Nanobody design against a Collinsella plasmid stabilization protein

The target was a plasmid stabilization protein from Collinsella. Its binding site was a helical surface rich in glutamate, beside a hydrophobic patch that extended into a loop.

Target sequence: MAYRVYFANSVLDFIDEHVTSERVFERIEAYRELLESYPYLGAAYDPEYAAAQPPIPCRRLPIPDTPFTMYYAVDDEAQAVNVFYLDFSAANPRYRFRYLD

Starting nanobody (VHH, 121 residues): QVQLVESGGGLVQAGGSLRLSCAASGFTISTISMYWYRQAPGKEREWVAAINPDGSSTRYADSVKGRFTISRDNAKNTVYLQMNSLKPEDTAVYYCNVIIVTSPTTVEDYWGQGTQVTVSA

Structure prediction before any mutation:
């Protein structure tokens, strides 16, 4: 039951701009690989969180030993995971989801 | 219980070679990616190499590309790091690492005790 996990182009751009070490990049990649087998590993994003409404129903997964959190949507029919947003875990939620594909 | 035990470190002259081993127990490595890291005194731990479950994809830090090779023997539940053309800047404690999902919401990050590699000029 392996899902295909895709990074949106805006997430790739974020990585290019903000991920400055091979260690952090590899941790992000390691968790992307985990989502291939464990698409529900992250927590469901609270749809009633008024400060930061996602563009689609999604899940959030803080990446241990990095300053970053992944946001992703699961499509069970396509067996795909779309990582559509990546941001600093400490970022102000008022600005969440401000860049998208 | 999950354990990772590294071995094969030692003292070697620049230009030499060493092969590190990481013996895993308490889980089967065949379905999981495995990693090597290292940490030199006074420096942050850095990633060295990664290998996917069937060994078809390997990745390396820029500083070791072309000199180090990660491999796995799933039948022996063991991961290896072949280190060639060693340089003094490769001097570090080398750690084996695995990330295991232990419940729907829990991920555990396991590290071995490390093995010292010392490369003399």
């Amino acid at each position: 039951m392996a899902y295909r996990v895709y990074f949106a182009n805006s997430v790739l751009d974020f990585i290019d701009e903000h991920v400055t070490s091979e260690r952090v990049f590899e941790r992000i990649e390691a968790y992307r690989e985990l989502l291939e087998s464990y698409p529900y590993l992250g927590a469901a994003y609270d749809p009633e969180y008024a400060a930061a409404q996602p563009p689609i129903p999604c899940r959030r997964l803080p990446i241990p030993d990095t300053p970053f959190t992944m946001y992703y949507a699961v499509d069970d029919e396509a067996q795909a995971v779309n990582v559509f947003y990546l941001d600093f875990s400490a970022a102000n939620p008022r600005y969440r989801f401000r860049y998208l594909d | 219980q999950v354990q990772l035990v590294e071995s094969g470190g030692g003292l070697v002259q620049a230009g030499g070679s060493l092969r590190l081993s990481c013996a895993a127990s308490g889980f089967t490595i065949s379905t999981i990616s495995m990693y090597w890291y290292r940490q030199a005194p006074g420096k942050e731990r850095e990633w060295v190499a990664a290998i996917n479950p069937d060994g078809s994809s390997t990745r390396y830090a820029d500083s070791v590309k072309g000199r180090f090779t990660i491999s796995r023997d799933n039948a022996k539940n063991t991961v290896y790091l072949q280190m060639n053309s060693l340089k003094p800047e490769d001097t570090a404690v080398y750690y084996c690492n695995v990330i295991i999902v232990t419940s729907p919401t829990t991920v555990e990050d396991y590290w071995g005790q490390g093995t010292q590699v010392t490369v003399s000029a």

Every structure and binding outcome described here was computed, not measured. Residues are numbered sequentially along each chain, not by an antibody scheme. Each variant was made from, and compared with, the best design so far, called the template.

In the starting model, binder S33, Y35 and R59 faced the helix bearing target E26, A30 and E33, with binder W47 and D62 beside target E22. In CDR3, I99, V101 and V107 covered target Y31, L34, Y38 and L41, while binder D109 paired with target R27.

Y35F/V101E changed a CDR1 tyrosine resting on target A30 and a CDR3 valine lying against target L34, Y38 and L41. The variant was expected to be a far weaker binder, and it could not be placed reliably on the target. Burying a carboxylate among hydrophobic residues was a likely cost, although the lost hydroxyl may also have mattered.

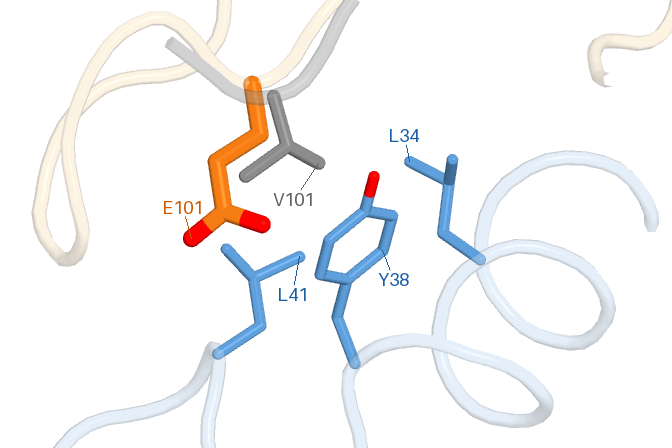
V101E overlaid on the template pose near target L34, Y38 and L41, with the old side chain in gray, the new one in orange and target residues in blue. Each close-up shows one of several predicted models, with close polar atoms joined by dashes; some don't hold up in repeat predictions, and the text doesn't count them.

S33H/A50H/R59Y altered CDR1 and CDR2. Binder S33 had hydrogen-bonded to target E33, A50 had grazed target E26, and R59 had formed salt bridges with both glutamates. Together the edits were predicted to weaken binding greatly, leaving no dependable pose. Losing a positive charge and adding bulky rings probably suited the acidic helix poorly.

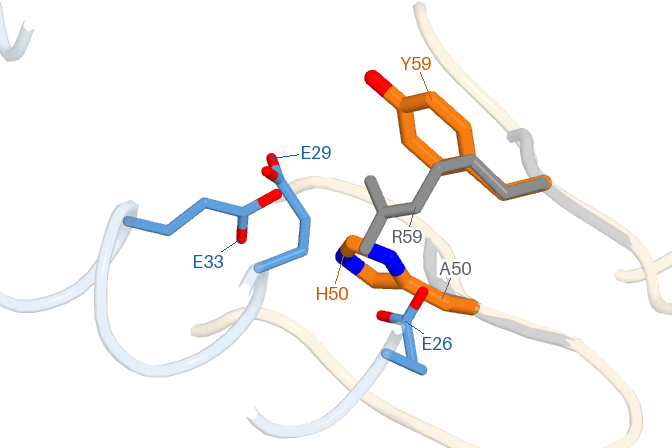
R59Y and A50H overlaid on the template pose beside target E26, E29 and E33.

I99V/D109E made conservative changes in CDR3, where I99 touched target Y31 and D109 paired with target R27 close to target D65. A much weaker binder was expected. The new residues kept the same partners, so the contacts did not explain the loss.

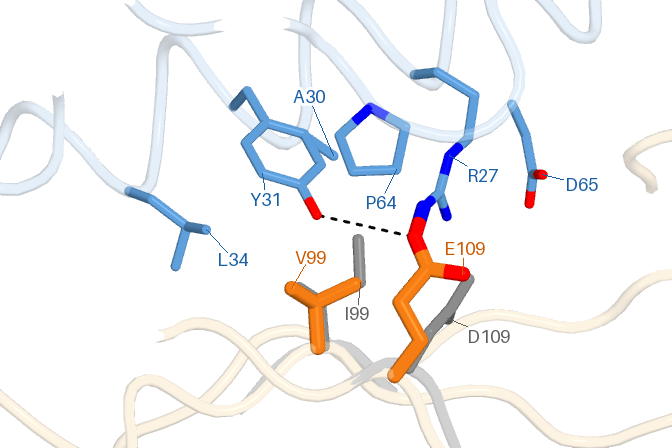
I99V and D109E with target R27, Y31, L34 and D65.

N97Y/V107I enlarged binder N97, which only brushed target R27, and V107, which sat against target Y31 and L41. This was predicted to weaken binding sharply. No trustworthy complex emerged, perhaps because one or both CDR3 positions lacked room.

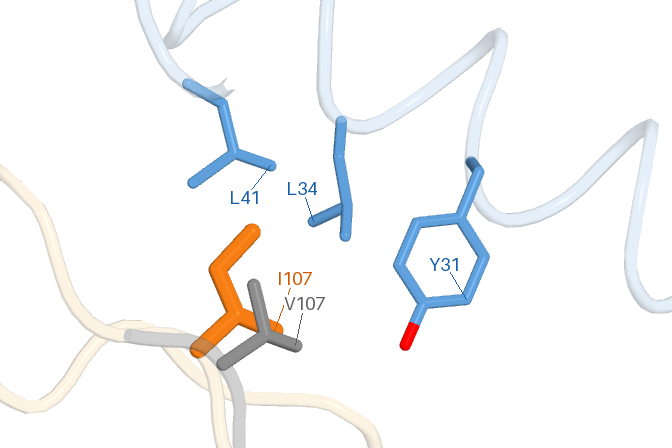
V107I overlaid on the template pose near target Y31, L34 and L41.

Y35R/S103G replaced the tyrosine over target A30 and a CDR3 serine with no lasting target contact. The pair was predicted to strengthen binding and became the template. Binder R35 still touched target A30, and it also lay against E26 and formed salt bridges with E26 and E33. Binder G103 made no lasting contact, while V107 gained target L34. The added charge pairing was the likeliest cause, though neither edit was tested alone.

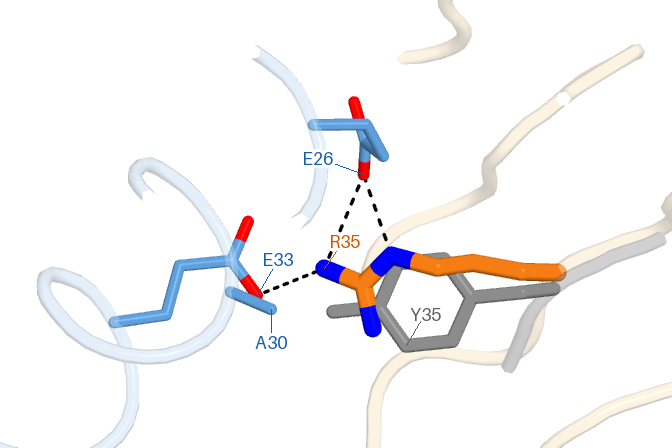
Y35R with target E26, A30 and E33.

S33N/R35Y changed the serine bonded to target E33 and reverted the arginine bridging target E26 and E33. The result was expected to be a far weaker binder, and its placement was uncertain. Removing the salt bridges probably hurt, and asparagine may have fitted poorly in place of serine.

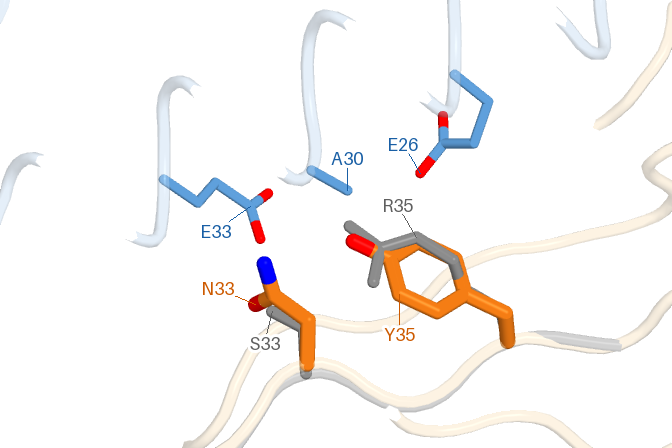
R35Y and S33N overlaid on the template pose beside target E26, A30 and E33.

S33K/I99F put lysine at the serine contacting target E33 and phenylalanine at the isoleucine contacting target Y31. Binding was predicted to weaken greatly, with no reliable pose. Although lysine complements glutamate in charge, either larger side chain could have crowded the helix.

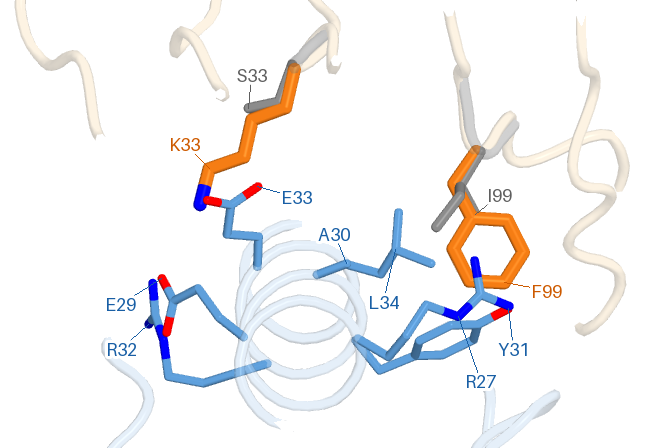
I99F and S33K overlaid on the template pose near target A30, Y31, E33 and L34.

R35Y/V101P removed the arginine paired with target E26 and E33, along with the valine on target L34 and Y38. This variant was expected to be a weaker binder. Binder Y35 kept only target A30, and P101 only target Y38. Binder R59 lost its bridge to target E33, and V107 lost target L34, though I99 now reached that leucine. Reduced charge pairing and rearranged CDR3 packing plausibly both contributed.

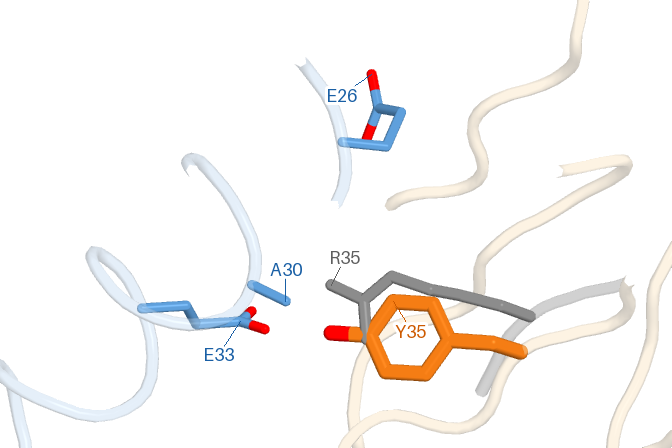
R35Y with target E26, A30 and E33.

R35W/V101L/V107M exchanged the same arginine for tryptophan and enlarged the valines covering target Y31, L34, Y38 and L41. The combination was predicted to weaken binding severely, and the model gave no convincing arrangement. It removed a positive charge and may also have overfilled the hydrophobic patch.

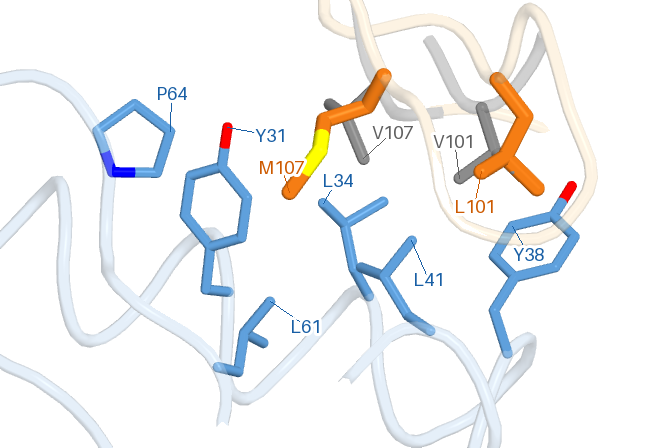
V107M and V101L with target Y31, L34, Y38 and L41.

R35E/D109M reversed the charge facing target E26 and E33 and removed the aspartate paired with target R27. A far weaker binder was expected, with no settled pose. Repulsion from the glutamates and loss of the R27 salt bridge were both reasonable explanations.

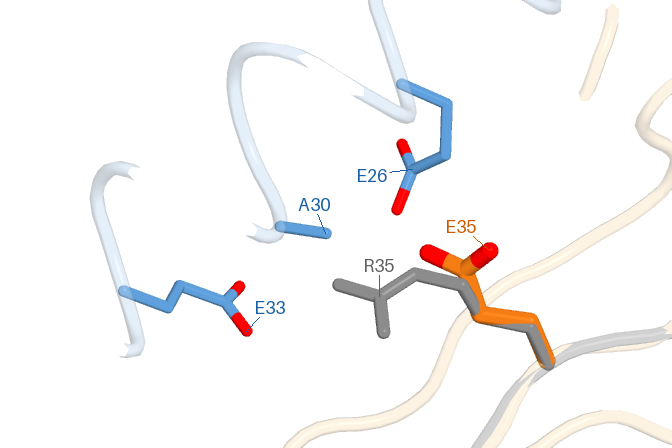
R35E overlaid on the template pose beside target E26, A30 and E33.

S33Y/D109W placed aromatic residues where the binder had a hydrogen bond to target E33 and a salt bridge to target R27. These edits were predicted to weaken binding greatly. The nanobody could not be positioned with confidence, suggesting that large rings were poor substitutes at one or both polar sites.

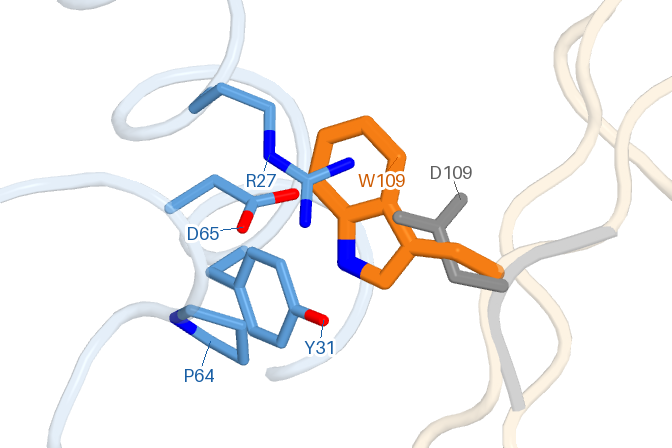
D109W overlaid on the template pose near target R27, Y31, P64 and D65.

R59D/I99F/T106P changed the CDR2 arginine bridging target E26 and E33, the isoleucine on target Y31, and a CDR3 threonine that skimmed target L41. The variant was expected to be a much weaker binder and lacked a credible pose. Aspartate probably repelled the glutamates, though the bulk of phenylalanine or the rigidity of proline could also have been responsible.

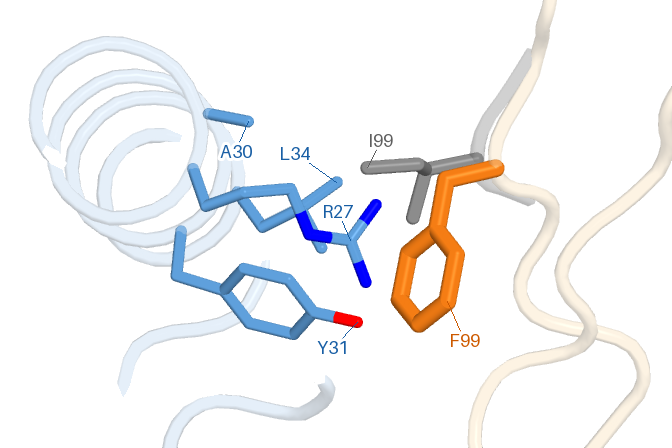
I99F overlaid on the template pose near target R27, A30, Y31 and L34.

I32N/I99L altered a CDR1 isoleucine with no persistent target contact and the CDR3 isoleucine on target Y31. Expected to be a stronger binder, this variant became the template. Binder N32 made no persistent contact either, whereas L99 touched target L34 as well as Y31. Leucine is the same size as isoleucine but branches farther from the backbone, which may have fitted the patch better. An indirect effect of N32 remained possible.

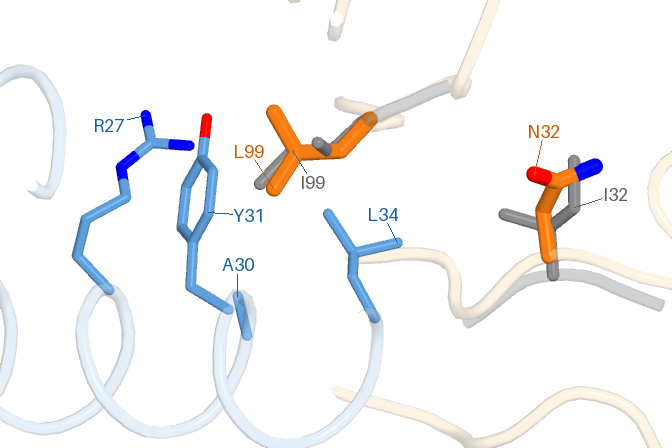
I99L and I32N with target R27, A30, Y31 and L34.

R35Y/A50K/T105H replaced the arginine bridging target E26 and E33, the CDR2 alanine grazing target E26, and a CDR3 threonine at the fringe of target Y40 and L41. The set was predicted to strengthen binding and was carried forward as the template. Binder Y35 made only marginal contact, but K50 formed a salt bridge with target E33, and H105 hydrogen-bonded to the backbone of target Y40 and L41. Lysine may have supplied the charge missing from the earlier R35Y variants, while histidine anchored CDR3 to the target loop. Their separate contributions were not resolved.

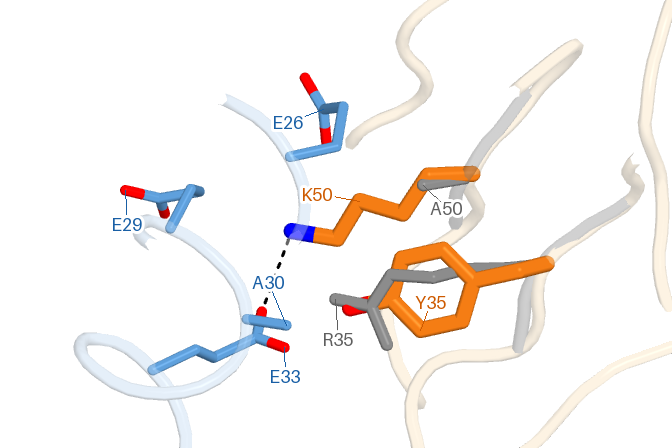
R35Y and A50K with target E26, E29, A30 and E33.

Y35L/L99V shrank the tyrosine lightly touching target E26, A30 and E33 and the leucine on target Y31 and L34. Binding was predicted to weaken sharply. Binder V99 lost target L34, although L35 settled against target E26, K50 gained a bridge to that glutamate, and V101 reached target L41. Both variants with V99 fared badly, hinting that valine was too short, but each carried another edit.

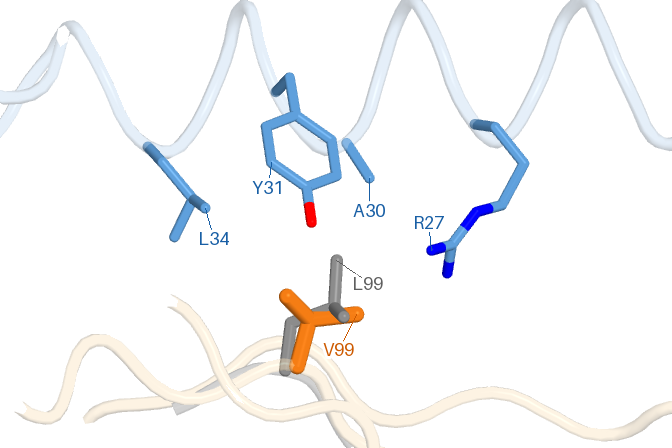
L99V with target R27, A30, Y31 and L34.

L99I/V101P changed the leucine on target Y31 and L34 and the valine on target L34 and Y38. This was expected to give a far weaker binder. Both new residues kept those partners, and binder V107 lost target L34, a small change that hardly explained so large an effect. The same contact had vanished in the other V101P variant, so proline may have distorted CDR3.

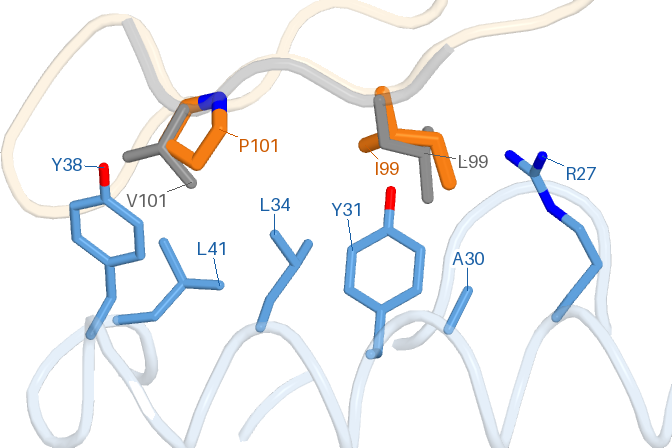
L99I and V101P with target Y31, L34, Y38 and L41.

The best design overall was the template produced by R35Y/A50K/T105H. It differed from the start by I32N/A50K/I99L/S103G/T105H, with position 35 back at tyrosine, and was expected to be a far stronger binder than the starting nanobody. Its interface was modelled with confidence.

Final sequence: QVQLVESGGGLVQAGGSLRLSCAASGFTISTNSMYWYRQAPGKEREWVAKINPDGSSTRYADSVKGRFTISRDNAKNTVYLQMNSLKPEDTAVYYCNVLIVTGPHTVEDYWGQGTQVTVSA

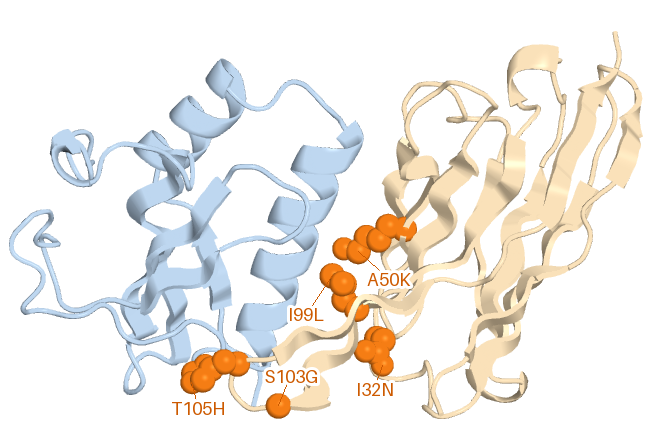
The whole final complex, with the target in pale blue, the binder in pale orange and side chains that differ from the start as orange spheres.

Opposite target E26 and E33, the predictions favored positive charge from binder R59 together with either R35 or K50, beside a small hydrogen-bonding S33. Over target Y31, L34, Y38 and L41, they favored closely fitted aliphatic side chains: leucine at binder position 99 and valines at 101 and 107. The best design also used H105 to bond to the target loop backbone and D109 to pair with target R27. Binder W47 and D62 kept their contacts at target E22 but were never varied.

The predictions disfavored variants with acidic residues at binder positions 35, 59 or 101, larger residues at 33, 107 or 109, valine or phenylalanine at 99, or proline at 101. They also disfavored giving up R35 without a replacement charge nearby. Because every variant combined edits, these preferences were inferred from patterns across variants.